# An antibody Fv against a polyketide cyclase from Bacteroidota

The binder covers a helical stretch of the polyketide cyclase and the loops beside it. This surface is rich in acidic side chains, which surround a small hydrophobic patch, with asparagines and a histidine farther along the helix.

Target sequence: MQRDVNRLTAQTLIKAPIEMVWELWTNPVHIGKWNNMSEEWHTPVVENDLRAGGKLYLRMETKDGSEGFDYICNYDEIVMYKKIAHTTSDNRKTTITFVETEEGVRLTEAFEPESETPLDVQQEFCQSILNNFKHYAESTV

Starting binder: VH: EVQLLESGGGLVQPGGSLRLSCAASGFIFDNYGMSWVRQAPGKGLEWVSAIDEDEGETYYADSVKGRFTISRDNSKNTLYLQMNSLRAEDTAVYYCAKPNKISDYWGQGTLVTVSS VL: DIQMTQSPSSLSASVGDRVTITCRASQSNGKSVNWYQQKPGKAPKLLIYANNKRKSGVPSRFSGSGSGTDFTLTISSLQPEDFATYYCQQNEENYAMTFGQGTKVEIK

Predicted structure:
Amino acid sequence: MQRDVNRLTAQTLIKAPIEMVWELWTNPVHIGKWNNMSEEWHTPVVENDLRAGGKLYLRMETKDGSEGFDYICNYDEIVMYKKIAHTTSDNRKTTITFVETEEGVRLTEAFEPESETPLDVQQEFCQSILNNFKHYAESTV
Amino acid sequence: EVQLLESGGGLVQPGGSLRLSCAASGFIFDNYGMSWVRQAPGKGLEWVSAIDEDEGETYYADSVKGRFTISRDNSKNTLYLQMNSLRAEDTAVYYCAKPNKISDYWGQGTLVTVSS
Amino acid sequence: DIQMTQSPSSLSASVGDRVTITCRASQSNGKSVNWYQQKPGKAPKLLIYANNKRKSGVPSRFSGSGSGTDFTLTISSLQPEDFATYYCQQNEENYAMTFGQGTKVEIK
């Protein structure tokens, strides 16, 4: 059930090896290519210090310049090929899990929502990015 | 430039069949679920059918269950609607839609007329 | 399923008028509302998503508000090009789209 009061969840199954999925998920060069919820957005700046206590910084913008925001979080825990946990500057927690299956890697993102955007839109935002990551990873195989 | 281009509409007798197609371009087709929405002359918008991103799960309005079949071919970026056992009340412009809370696109529609 | 009821079904207004269209969901389902504009012979065009966010390129005179079961589209100063039918709509997890019956806005 995706209606946890404190967390929203998005999930996808990626038909690629765990090592490739991890590399594509964590490498800033790749993040800048897949981290978009639609064709109207791009991510011009990515900085990723992938370690406990490190920082992830993303600048996300619409291509026409009408909207943009910074996404800043600090890593709480990194278990290579298994789990990434981080906390945004407004103290919202996210956990990303990677589970190897016979069909591929099941990637799950569970996150605490912010209060201004409807929950269904936030879930769709996250799911759209995961779908785009799946496409990117499977095209790179 | 996202484009959704419907085709396959026309005049058909009650009980007949038609297959609608929707050619998609300008976005990554297999990232999105797709829907068909219809509009009878002078009436409002009515959702007809939907299919998820990977050709897995399909959904139908009660008015078309058992008669219409939605499908997609992700290798051809094409959405389909097979319409069987057509009735006069199925007369409408049929729109192909990419329903997404953040990014939403519609085709121009294709007219289906079911008449004796 | 959830029904979306729009009010009014039609209205006439002058250029410059403030126009308000309401949409009521038959029950609260936690879903946001979109608003569409449709001109004769054209496909619907998304104006407002996520209850109150304007789609890129939509004039600032269009605004949305509401939550739960009650939602409103406001046109703060009606323009001649705003003659159209307006629909509220919710998306479902199964990609189904639930529409209100529409509100026809006529400019006098």

Binder residues carry the prefix H: or L: for the heavy or light chain, and target residues have none. Numbering is sequential along each chain rather than by an antibody scheme. Each design is made from, and compared with, the template, meaning the best design so far. The structures and the effect of every mutation are computed, not measured.

Design 1. Leucine in place of L:Ser32, in CDR-L1, is predicted to diminish binding sharply. The serine rests against Pro118 and hydrogen-bonds to Asp120 through side chain and backbone. With leucine, the binder cannot be placed reliably on the target. A bulkier group with no hydroxyl probably fits poorly beside the carboxylate, and serine stays.

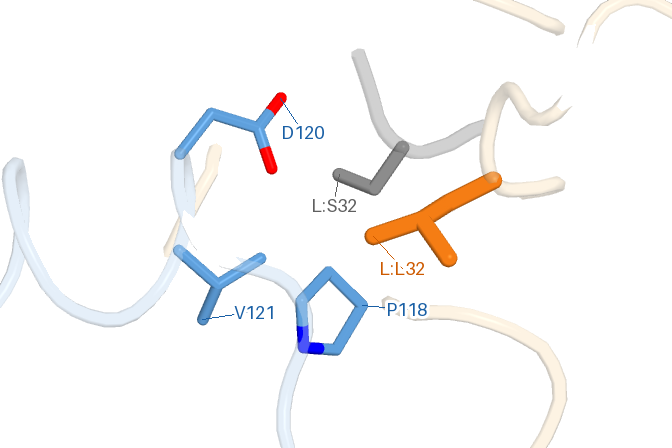
Leucine (orange) in place of L:Ser32 (gray), with target residues Pro118, Asp120 and Val121 in blue. Throughout, dashed lines are the polar contacts of just the one model drawn; the text goes by what most predictions agree on, which may be fewer bonds.

Design 2. With histidine in place of H:Ile102, in CDR-H3, and aspartate in place of L:Ser32, the design comes out far behind in the prediction. The isoleucine lies against Met37, Glu124 and Phe125, but the mutant's position is too uncertain to assign new contacts. Histidine may be too polar for this patch, and aspartate may repel Asp120. Either could account for the loss, and neither is kept.

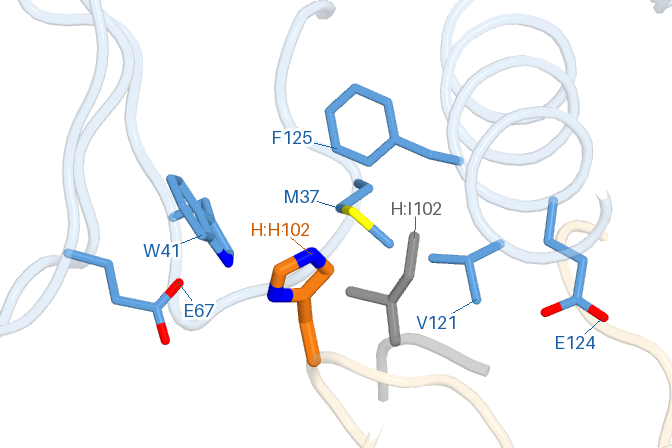
Histidine in place of H:Ile102, among target residues including Met37, Val121, Glu124 and Phe125.

Design 3. Glutamate in place of H:Tyr105, in CDR-H3, together with histidine in place of L:Lys31, in CDR-L1, is predicted to impair binding. The tyrosine's hydrogen bond to Glu40 gives way to a close approach of negative charges, while histidine touches Asp120 as lysine did. Elsewhere, H:Lys101 loses its salt bridge to Glu124. Repulsion is a plausible cause, though the histidine may share the blame. The template is unchanged.

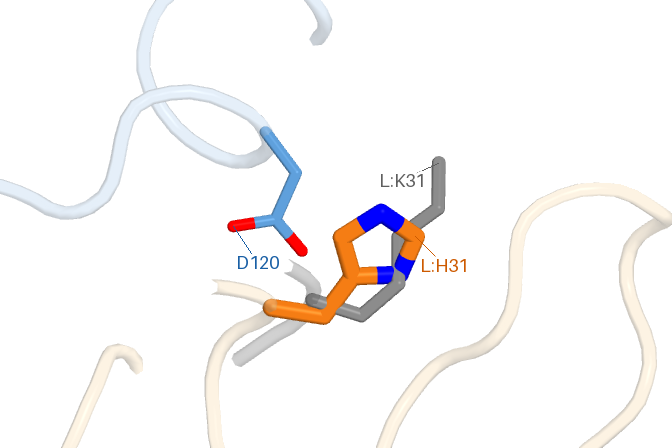
Histidine in place of L:Lys31, beside the target's Asp120.

Design 4. Lysine in place of H:Asn100 and glycine in place of H:Ser103, both in CDR-H3, come out behind in the prediction. The asparagine hydrogen-bonds to Glu124 and Ser128, whereas lysine merely leans on Glu124. Glycine gives up the serine's faint contact with Ser38 and Glu40, and the H:Lys101 salt bridge again disappears. The added positive charge finds no ionic partner, and glycine may loosen the loop. Both mutations are dropped.

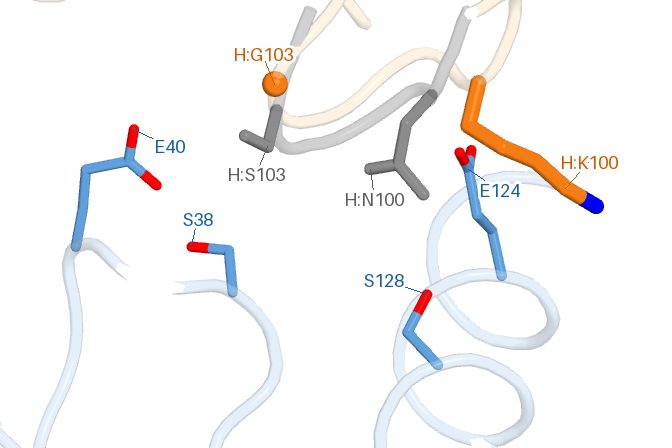
Lysine in place of H:Asn100 and glycine in place of H:Ser103, with the target's Ser38, Glu40, Glu124 and Ser128.

Design 5. Aspartate in place of H:Glu53, in CDR-H2, is predicted to diminish binding. Glutamate hydrogen-bonds to Asn131, which aspartate, with the same charge but one methylene fewer, scarcely reaches. Length appears to matter here, so the template keeps glutamate.

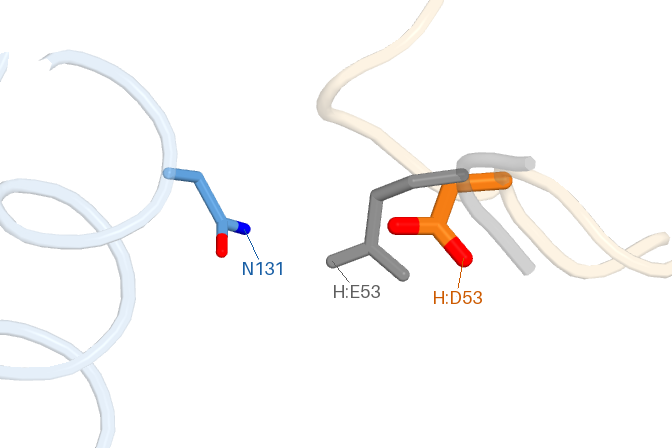
Aspartate in place of H:Glu53, near the target's Asn131.

Design 6. Phenylalanine in place of H:Lys101, in CDR-H3, with arginine in place of L:Lys53, in CDR-L2, is predicted to boost binding greatly. Like the lysine before it, the ring lies across Asp120, Val121 and Glu124, but a backbone hydrogen bond to Glu124 replaces the salt bridge. Arginine presses against Thr117 and hydrogen-bonds to it, where L:Lys53 only grazed it. Neighbours adjust as well: H:Tyr32 shifts from the Met37 backbone to Glu39, H:Ile102 gains contact with Ser38, and H:Asn100 loses its packing against Glu124 and its bond to Ser128. The broad ring may cover the helix better, and the guanidinium offers longer polar reach, but their contributions cannot be separated. This design becomes the template.

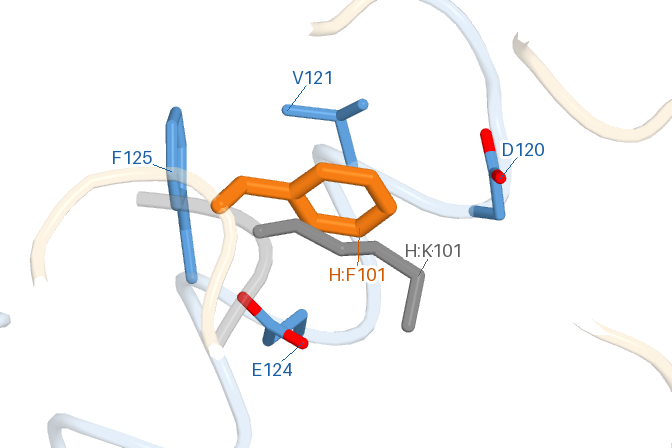
Phenylalanine in place of H:Lys101, with the target's Asp120, Val121, Glu124 and Phe125.

Design 7. Combining aspartate in place of H:Asn100 with proline in place of L:Arg53 is predicted to impair binding severely. In the template these positions hydrogen-bond to Glu124 and Thr117, respectively; the mutant yields no dependable arrangement of the complex. Aspartate would set one carboxylate against another, while proline lacks hydrogen-bond donors and may distort CDR-L2. Neither is carried forward.

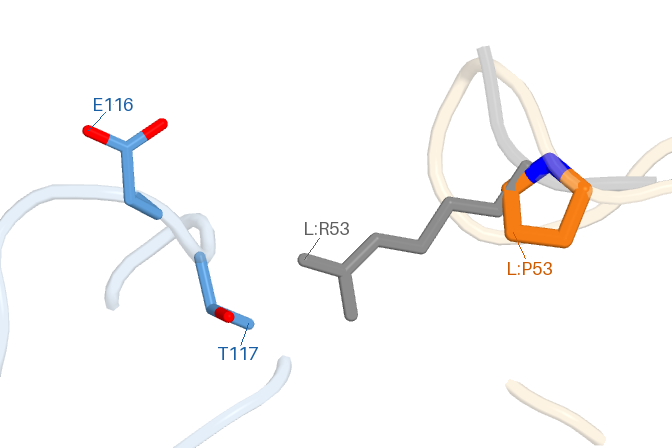
Proline in place of L:Arg53, overlaid on the template's pose near the target's Glu116 and Thr117.

Design 8. Glutamine in place of H:Glu53 comes out about level in the prediction. The amide touches Asn131 and hydrogen-bonds to it just as the carboxylate does. Taken with design 5, this suggests that the position needs a polar group at the proper distance and cares little about negative charge. With no clear gain, glutamate remains.

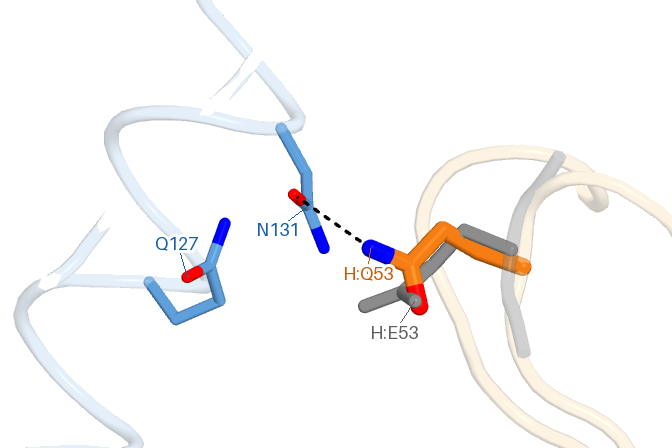
Glutamine in place of H:Glu53, with the target's Gln127 and Asn131.

Design 9. Serine in place of H:Asn100 is predicted to diminish binding greatly. Serine preserves the asparagine's hydrogen bond to Glu124, so the local contacts do not explain the result. Farther off, H:Tyr32 loses its packing against Glu39 and H:Ile102 its contact with Ser38, hinting that asparagine helps seat the heavy-chain loops. It is retained.

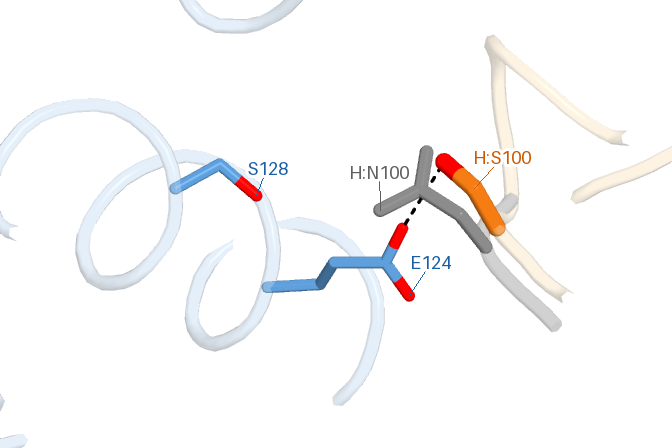
Serine in place of H:Asn100, beside the target's Glu124 and Ser128.

Design 10. A design with leucine in place of H:Asn31, in CDR-H1, and asparagine in place of H:Glu53 comes out far behind in the prediction. Leucine lies against Asn131, Asn132 and His135 but forfeits the hydrogen bonds that H:Asn31 makes to Asn131 and Asn132. The new H:Asn53 hardly reaches Asn131, much like aspartate earlier, and H:Ile102 parts from Ser38. Nonpolar contact seems a poor exchange for hydrogen bonding among these amides, though either mutation could dominate. The template stands.

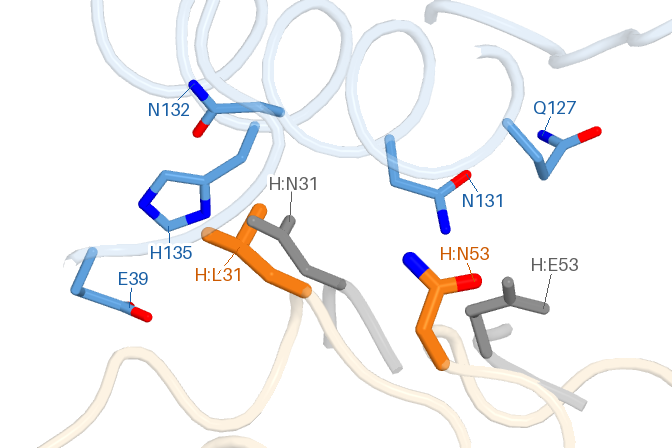
Leucine in place of H:Asn31 and asparagine in place of H:Glu53, with target residues including Asn131, Asn132 and His135.

Design 11. Serine in place of both H:Asp30, in CDR-H1, and H:Phe101 is predicted to impair binding heavily. Either residue at H:30 only brushes His135. At H:101, serine keeps the backbone hydrogen bond to Glu124 and adds one from its hydroxyl, but the ring's cover over Asp120, Val121 and Glu124 is gone. The backbone of H:Ile28 also loses a bond to Glu39. Lost packing is the likelier cause, though the paired mutation leaves this unproven, and both serines are discarded.

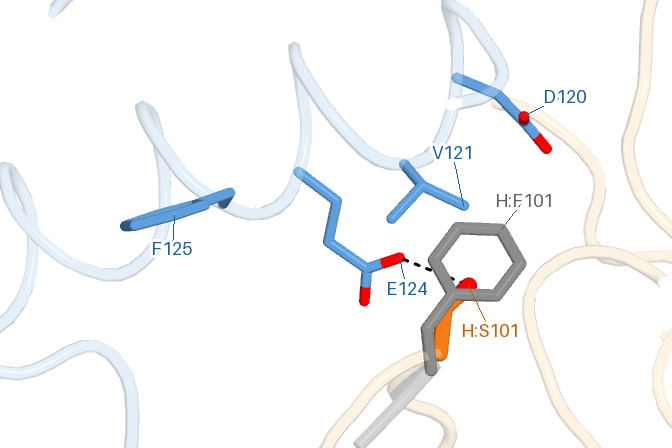
Serine in place of H:Phe101, with the target's Asp120, Val121, Glu124 and Phe125.

Design 12. Tyrosine in place of H:Phe101 comes out far behind in the prediction. It retains the phenylalanine's contacts and adds a hydrogen bond to Asp120, while H:Asn100 regains its bond to Ser128. Nothing in these contacts accounts for the drop. The hydroxyl may cost more in lost hydration or crowding than its bond repays, and phenylalanine stays.

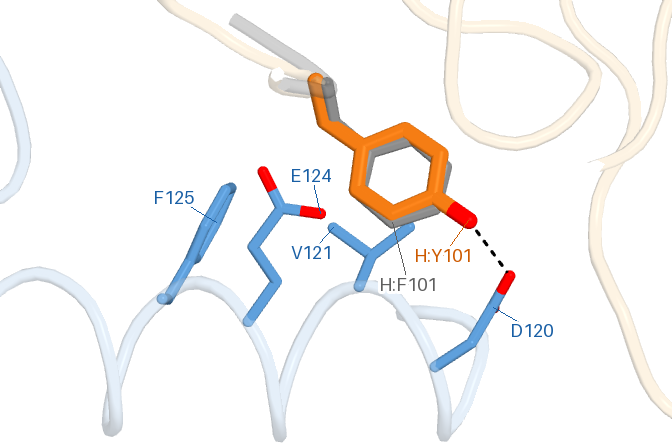
Tyrosine in place of H:Phe101, with the target's Asp120, Val121, Glu124 and Phe125.

Design 13. Histidine in place of L:Lys31, this time alone, is predicted to diminish binding sharply. Lysine lies against Asp120, whereas the mutant has no trustworthy placement. A flexible cation probably suits this acidic edge better than a shorter, mostly neutral ring, even without a salt bridge. Histidine may therefore have contributed to the loss in design 3, although that template differed. Lysine is kept.

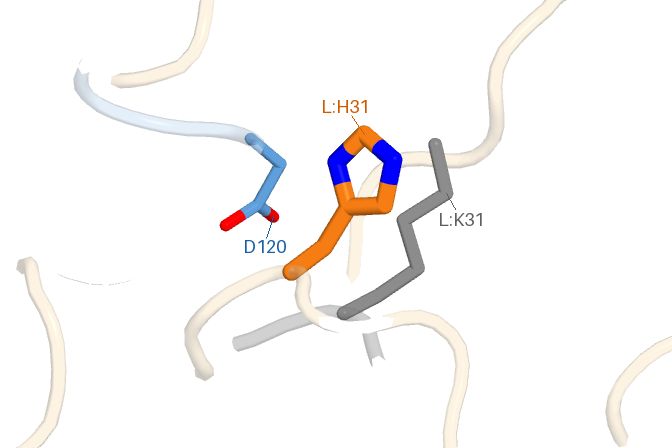
Histidine in place of L:Lys31, overlaid on the template's pose beside the target's Asp120.

Design 14. Leucine in place of both H:Asn31 and L:Ser32 is predicted to impair binding severely. The original residues hydrogen-bond at opposite ends of the site, H:Asn31 to Asn131 and Asn132, and L:Ser32 to Asp120. How the mutant would sit is unresolved. Leucine side chains cannot form such bonds, and the light-chain mutation alone was enough to unsettle design 1. Neither is adopted.

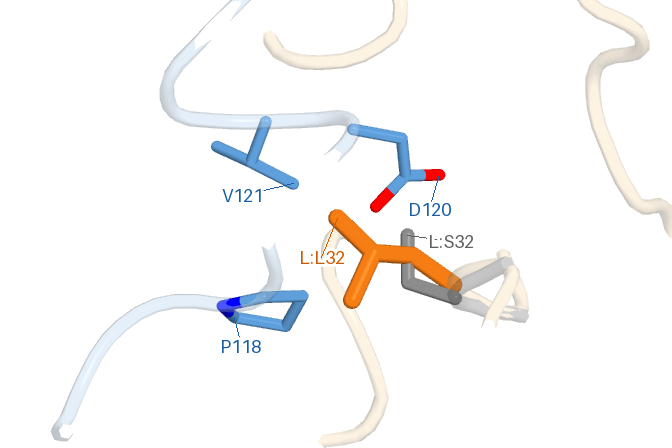
Leucine in place of L:Ser32, overlaid on the template's pose with the target's Pro118, Asp120 and Val121.

Design 15. Phenylalanine in place of H:Ile102 is predicted to improve binding. In the template, isoleucine touches Met37, Ser38, Trp41 and Phe125. The ring keeps Met37 and Phe125, gives up Trp41 and reaches Val121 and Glu124, while the residue's backbone hydrogen-bonds to Ser38. H:Asn100 recovers its bond to Ser128, and L:Lys55 its salt bridge to Glu40. A larger nonpolar group appears to fill the space between the target's loop and helix more fully, and the mutation is kept.

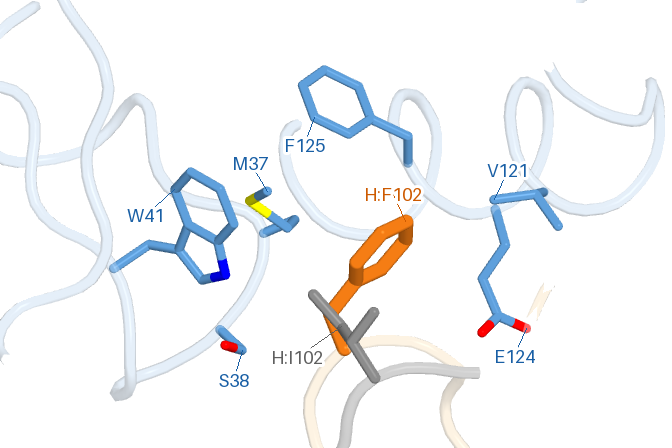
Phenylalanine in place of H:Ile102, among the target's Met37, Ser38, Trp41, Val121, Glu124 and Phe125.

Design 15 is the best overall and comes out far ahead of the starting binder in the prediction. It carries phenylalanine in place of both H:Lys101 and H:Ile102, and arginine in place of L:Lys53.

Final binder: VH: EVQLLESGGGLVQPGGSLRLSCAASGFIFDNYGMSWVRQAPGKGLEWVSAIDEDEGETYYADSVKGRFTISRDNSKNTLYLQMNSLRAEDTAVYYCAKPNFFSDYWGQGTLVTVSS VL: DIQMTQSPSSLSASVGDRVTITCRASQSNGKSVNWYQQKPGKAPKLLIYANNRRKSGVPSRFSGSGSGTDFTLTISSLQPEDFATYYCQQNEENYAMTFGQGTKVEIK

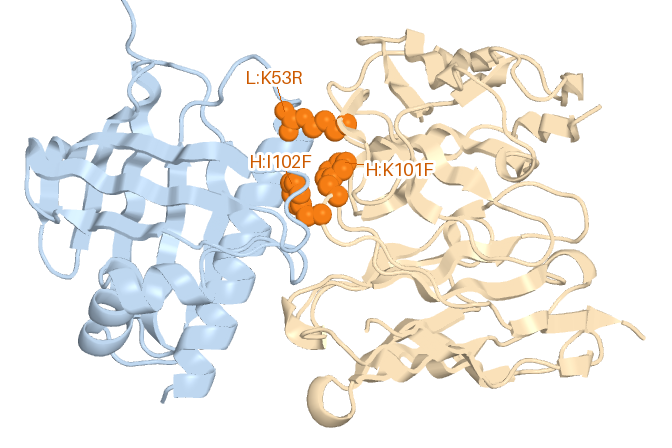
The final complex, with the target in pale blue, the binder in pale orange and the changed side chains H:Phe101, H:Phe102 and L:Arg53 as orange spheres.

Against this target, the predictions favor a nonpolar centre within a closely fitted polar rim. CDR-H3 supplies the centre, with phenylalanine at H:101 over Asp120, Val121 and Glu124, and another at H:102 against Met37 and Phe125. Next to them, asparagine is preferred at H:100, facing Glu124 and Ser128.

At one end of the rim, Asn131 and Asn132 are best met by asparagine at H:31 and a long polar side chain, glutamate or glutamine, at H:53. At the other, the predictions favor lysine at L:31 and serine at L:32 beside Asp120. Arginine at L:53 engages Thr117, though its own benefit is never isolated, and H:Tyr105 and L:Lys55 pair with Glu40.

The predictions argue against shortening H:53, and against serine at H:100, tyrosine at H:101, histidine at L:31 or leucine at L:32. Paired mutations also suggest avoiding polar side chains in the centre and new carboxylates facing Glu40, Asp120 or Glu124. An added hydrogen bond or a complementary charge does not by itself ensure better predicted binding.